# A minibinder on the strands of a Niastella sorting domain

The binder covered a face of β-strands, together with the loops at their edges, on a T9SS type A sorting domain-containing protein from Niastella. It was a 65-residue minibinder that laid two helices against this surface.

Target sequence: MEKPSTTFHVEPQKVYDKQSNMLTWYVTESGIVNVWLQHGASESYKLTDINGRIINQGDLKDGRVMFTELERSIYTIHVNTAKGTIRKEIDIQ

Starting binder: SSNLSPALRRRIISSYKEVAEVLREQIDEYRREAEEEGSEEARRTAERWENTRRSVLEEIRELEA

The two are predicted to dock like this:
Amino acid sequence: MEKPSTTFHVEPQKVYDKQSNMLTWYVTESGIVNVWLQHGASESYKLTDINGRIINQGDLKDGRVMFTELERSIYTIHVNTAKGTIRKEIDIQ
Amino acid sequence: SSNLSPALRRRIISSYKEVAEVLREQIDEYRREAEEEGSEEARRTAERWENTRRSVLEEIRELEA
């Protein structure tokens, strides 16, 4: 019986950088990816795979989004903010 | 959330608890910086992360209900 739980990389970052919208991502021990922004009121997002294909998209809720069904791979999250689009690679090992 | 499988519900709850702990650590760091440097920006950031953490904790309660 195999458990799908996987421990992934944690990338803590300072979040008081006043000149940017900090985007933090954290992969929990169970393999769930959590993403949050310092300023998350009306932002939308796209999640793309390594080939640029959109595999998920929507609006952030309270500046957050969670992905429960991602495979081990490299993804890019694109967040549209008032200051422009933030792009961040998420490497799920 | 009321229709989640029990296994998925447990994974999500555990995940949110980890996230709440990460947020607590970040909040503490920003509070220290606000106090040490008199930084209003760090104070506001800590407040925003506190709101985020509260939201995560509320989702945990809803899932456990």

At the outset, helix 1 ran from the target's T68 and M66 across I32 and T28 to Y26 and W36, while helix 2 met Q38, W36, D62 and R64. All structures and outcomes here were computed, with nothing measured. Each step tested one mutation against the baseline, the best design up to that point.

## Helix 2 along the target's R64

E to D at position 59 was expected to improve binding greatly. The binder's glutamate had formed a salt bridge with target R64, whereas aspartate bridged both R64 and K61. The shorter side chain probably placed its charge better between these basic residues. This variant became the baseline.

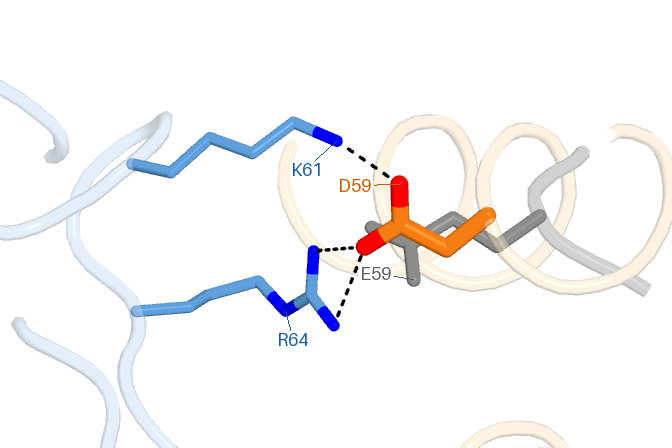
E to D at binder position 59 beside target K61 and R64, with the old side chain gray, the new one orange and target residues blue. These views use one predicted model apiece and draw its polar contacts as dashes; the discussion ignores those that don't recur across predictions.

Following T to I at position 52, the binder was predicted to hold the target more tightly. Both side chains packed against target W36 and R64, but replacing a hydroxyl with more hydrocarbon plausibly suited the indole ring and the arginine's aliphatic stem. The isoleucine was kept.

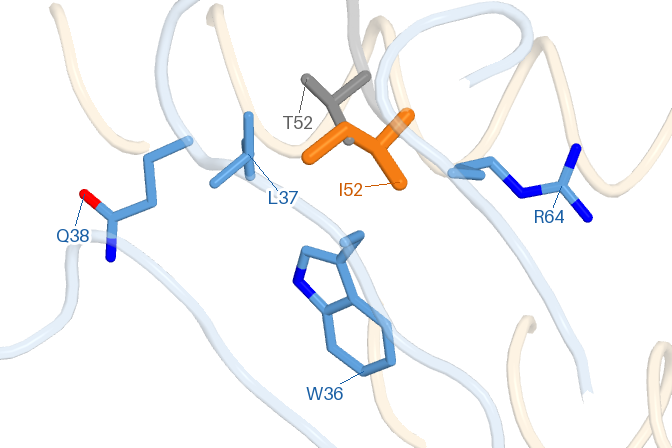
T to I at position 52, with target W36, Q38 and R64.

## Helix 1 beside the target's Y26 and E29

E to Y at position 18 appeared highly detrimental to predicted binding. Despite lying near the like charge of target E29, the glutamate had hydrogen-bonded to that residue's backbone and to Y26, and rested against Y26 and T28. Tyrosine retained only the packing on Y26, suggesting that the hydrogen bonds outweighed any repulsion. The glutamate stayed.

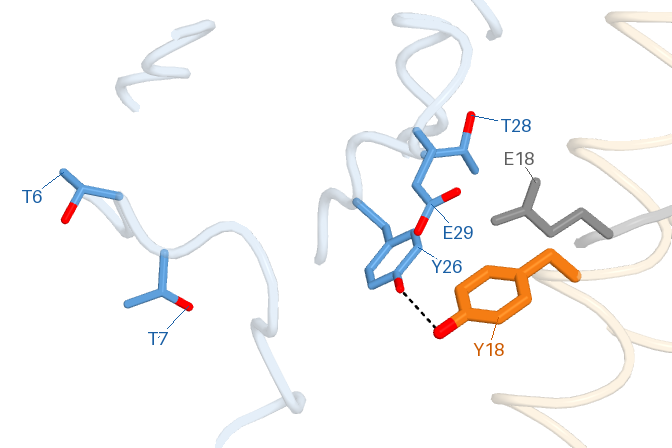
E to Y at position 18, with target Y26, T28 and E29.

In this binder, E to N at position 18 also sharply reduced predicted binding. The variant could not be placed reliably on the target, so its contacts were unknown. Both substitutions were consistent with a need for glutamate's reach and hydrogen-bond acceptors, and neither was kept.

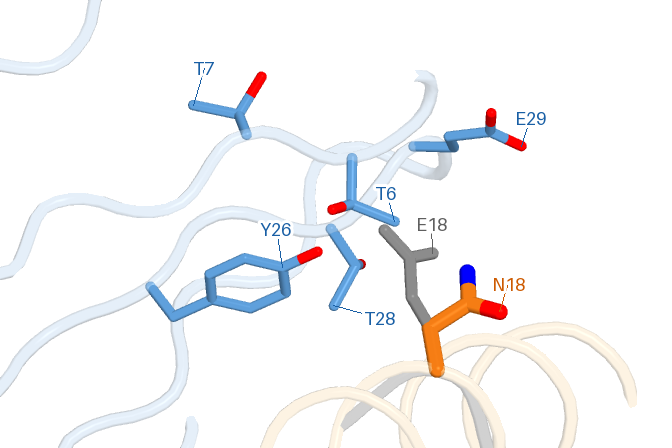
E to N at position 18, laid onto the earlier design's pose near target Y26, T28 and E29.

## The target's W36 and neighbouring D62

In our computational screen, W to F at position 49 was predicted to strengthen binding. Phenylalanine preserved the packing against target W36 and Q38. Meanwhile binder V22 reached W36 and binder Q26 gained hydrogen bonds to target T24 and W36, although binder E18 stopped packing on target Y26. The smaller ring may have let helix 1 settle closer around W36. The mutation joined the baseline.

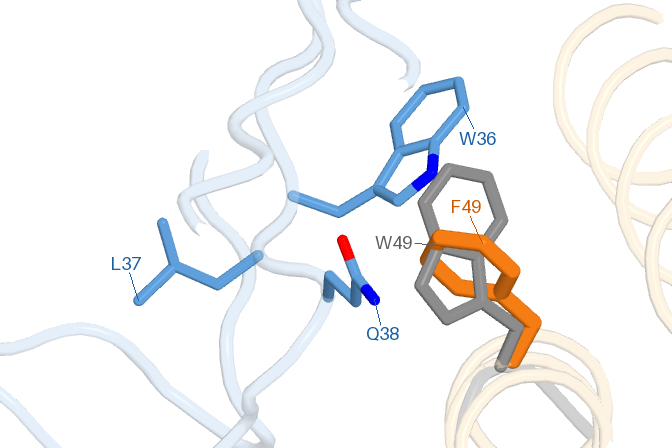
W to F at position 49 near target W36 and Q38, with the old binder laid onto the new pose.

S to D at position 55 was expected to weaken binding severely. Serine had hydrogen-bonded to target D62 and R64, whereas aspartate only grazed R64. A larger group probably could not reproduce that arrangement, and its charge may also have been unwelcome beside D62. Serine was retained.

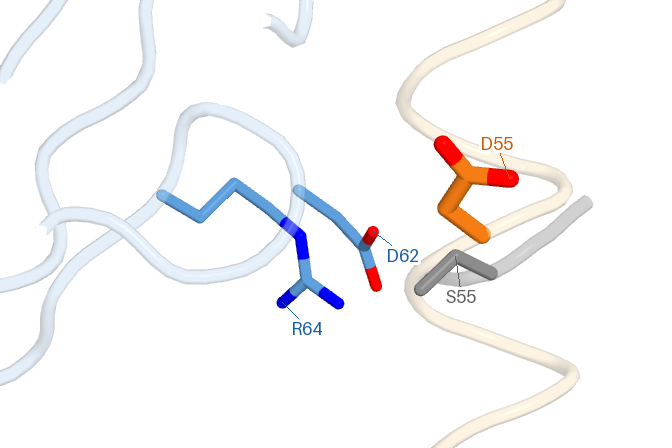
S to D at position 55, with target D62 and R64.

After I to W at position 52, the binder was predicted to bind far less tightly. Tryptophan kept contact with target W36 but left R64 for F8 and T24. The binder shifted, losing hydrogen bonds from its S15 to target N34 and from its Q26 to target T24. The ring seemed too bulky for the isoleucine's site, and the mutation was dropped.

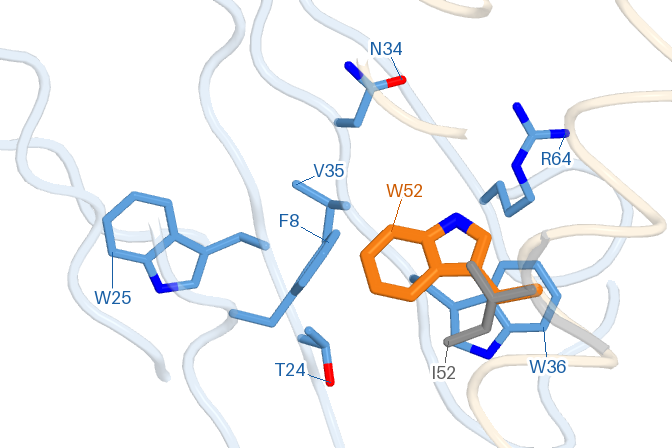
I to W at position 52 among target F8, T24, W36 and R64, with the old binder laid onto the new pose.

S to E at position 55 looked very damaging to modelled binding. Glutamate made a salt bridge with target R64 but gave up D62, and binder Q26 lost its hydrogen bonds to target T24 and W36. The new ion pair evidently did not repay the loss of serine's compact fit, so the baseline stood.

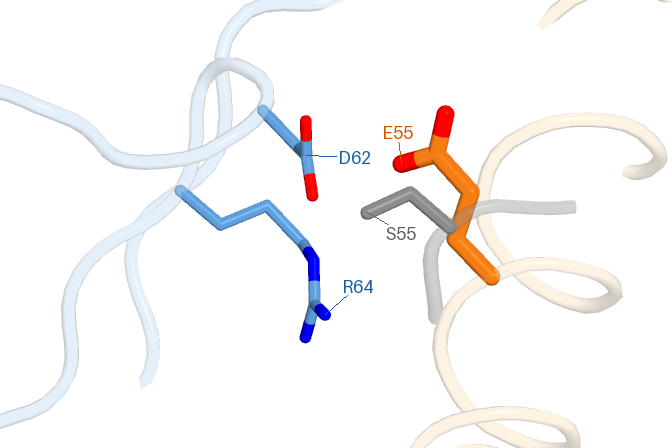
S to E at position 55, with target D62 and R64.

## Around the footprint, from the target's T68 to H39

Here, I to A at position 12 cut predicted binding substantially. Isoleucine had spanned target M66 and T68, while alanine reached only M66, and farther along the helix binder Q26 lost its contacts with target T24 and W36. The larger hydrophobic side chain likely helped seat helix 1, and it was retained.

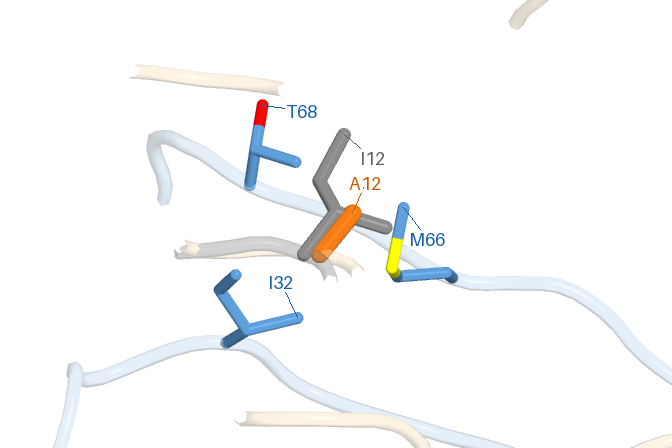
I to A at position 12, with target I32, M66 and T68.

The calculations indicated much weaker binding for R to Y at position 48. In the baseline, arginine lay against target H39 and hydrogen-bonded to it. Tyrosine instead packed on target M22 and Q38 and hydrogen-bonded to T24. The pose moved, and binder S15, V22 and Q26 lost contacts with target N34, W36 and T24, respectively. The ring's new partners apparently came at the expense of helix 1, and it was not kept.

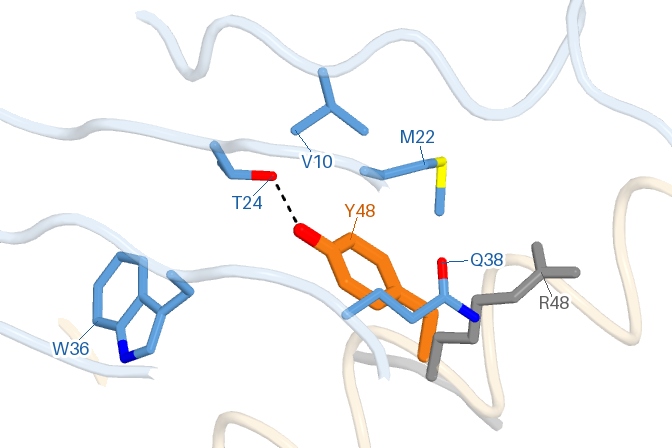
R to Y at position 48 near target M22, T24 and Q38, with the old binder laid onto the new pose.

V to I at position 56 was expected to weaken binding. Either residue packed on target R64, so the added carbon found no new partner, while binder Q26 lost its hydrogen bond to target T24. Crowding was a possible cause, and valine stayed.

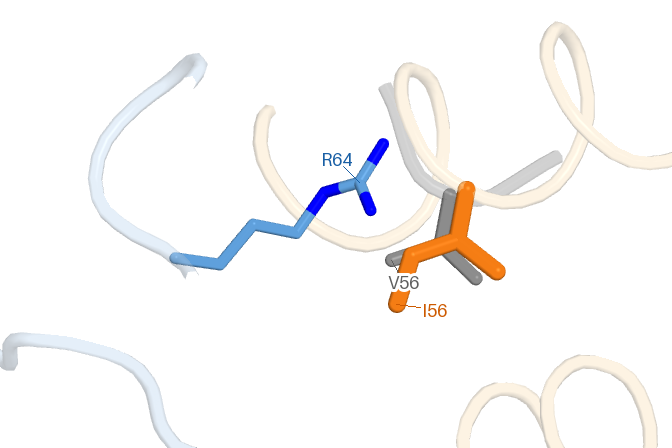
V to I at position 56, with target R64.

With S to F at position 55, the binder was predicted to hold on much more weakly. Phenylalanine lay against target R64 without serine's hydrogen bonds, and the binder slid toward target F8, its S15 and V19 losing contact with target N34. Since this uncharged replacement fared badly too, size and hydrogen-bond geometry explained the position better than charge alone. The baseline was unchanged.

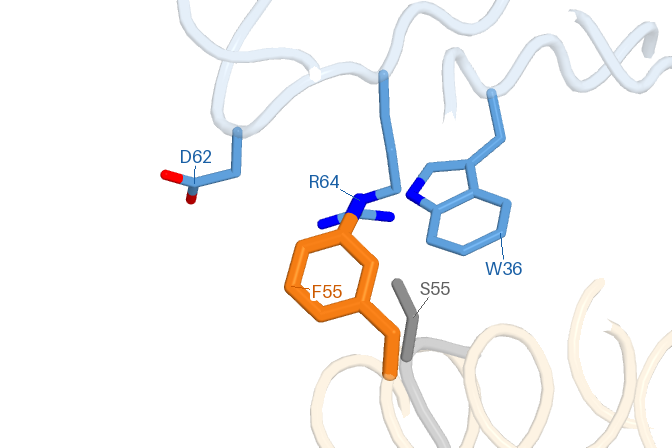
S to F at position 55 near target W36, D62 and R64, with the old binder laid onto the new pose.

## The periphery and the flanks of the target's W36

E to Q at position 41 appeared detrimental to computed binding. Neither side chain touched the target consistently. The salt bridge from binder R11 to target E69 disappeared, as did contacts of binder Q26, but nothing local explained why. The mutation was set aside.

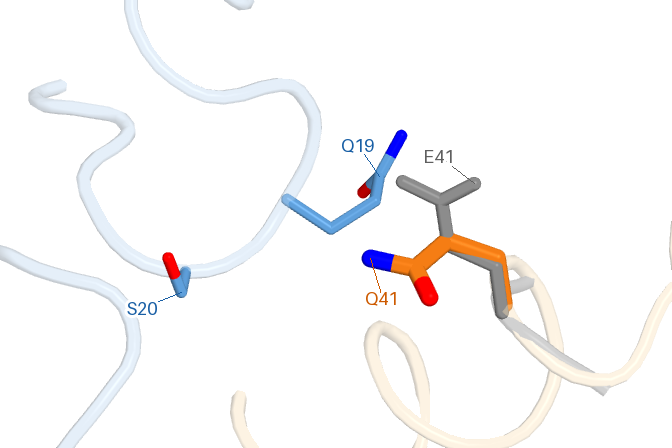
E to Q at position 41, with target Q19 and S20 and the old binder laid onto the new pose.

In this design, V to R at position 22 greatly reduced predicted binding. Valine had nestled against both Y26 and W36 of the target, whereas arginine touched only Y26, and binder Q26 also came off W36. A long, charged side chain seemed poorly suited to this aromatic patch, so valine remained.

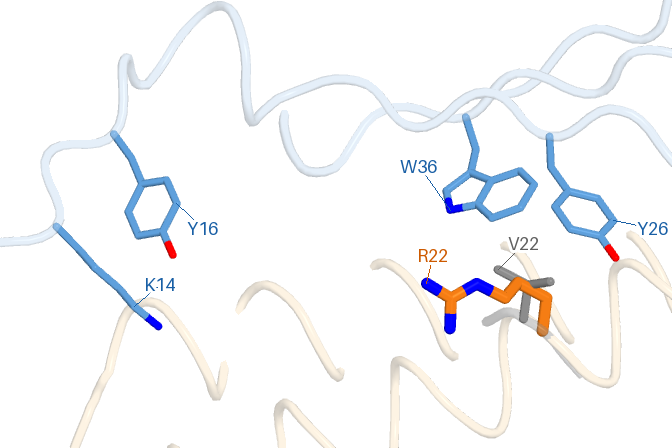
V to R at position 22, with target K14, Y16, Y26 and W36.

In the screen, I to L at position 52 was predicted to leave binding essentially unchanged. Leucine packed on target W36 and R64 just as isoleucine had. Taken with threonine and tryptophan, this suggested that moderate aliphatic bulk mattered more than branching. The baseline kept isoleucine.

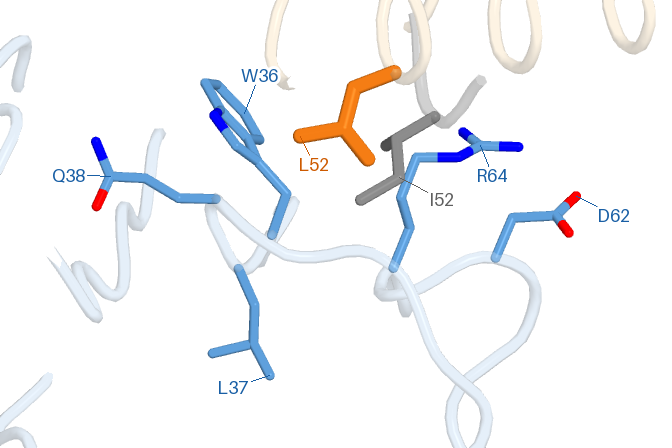
I to L at position 52, with target W36 and R64.

R to S at position 48 was expected to improve binding. Serine maintained the packing against target H39 and hydrogen-bonded to its backbone, while binder Y30 and F49 gained contact with target M22. Unlike tyrosine, a small polar residue may have let this end of the binder draw closer while still holding H39. It was carried forward.

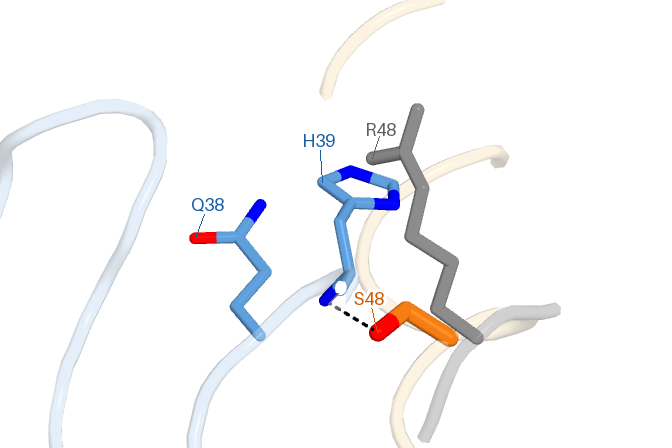
R to S at position 48, with target Q38 and H39.

## The interface as a whole

The best design combined E to D at position 59, T to I at position 52, W to F at position 49 and R to S at position 48, all on helix 2. It was predicted to bind far better than the starting binder, through a confidently modelled interface.

Final binder: SSNLSPALRRRIISSYKEVAEVLREQIDEYRREAEEEGSEEARRTAESFENIRRSVLEDIRELEA

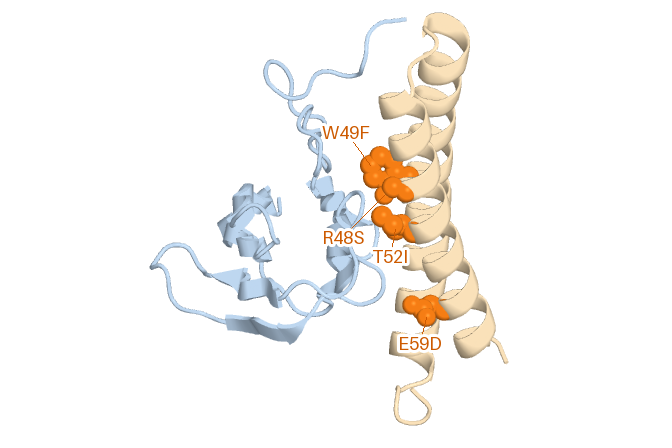
The whole final complex, with the target pale blue, the binder pale orange and side chains that differ from the start as orange spheres.

The predictions favored moderately sized hydrophobic side chains around target W36: valine at binder position 22, phenylalanine at 49, and isoleucine or leucine at 52. They also preferred isoleucine at 12 against target M66 and T68, and valine at 56 against R64.

Among the polar positions, they favored glutamate at 18 for target Y26 and the E29 backbone, serine at 48 for H39, serine at 55 for D62 and R64, and aspartate at 59 for K61 and R64. Binder Q26 was never mutated, but its hydrogen bond to target T24 was missing from many variants predicted to be weaker. The models argued against aromatic rings at 18, 48, 52 and 55, acids at 55, arginine at 22, and trimming position 12 to alanine.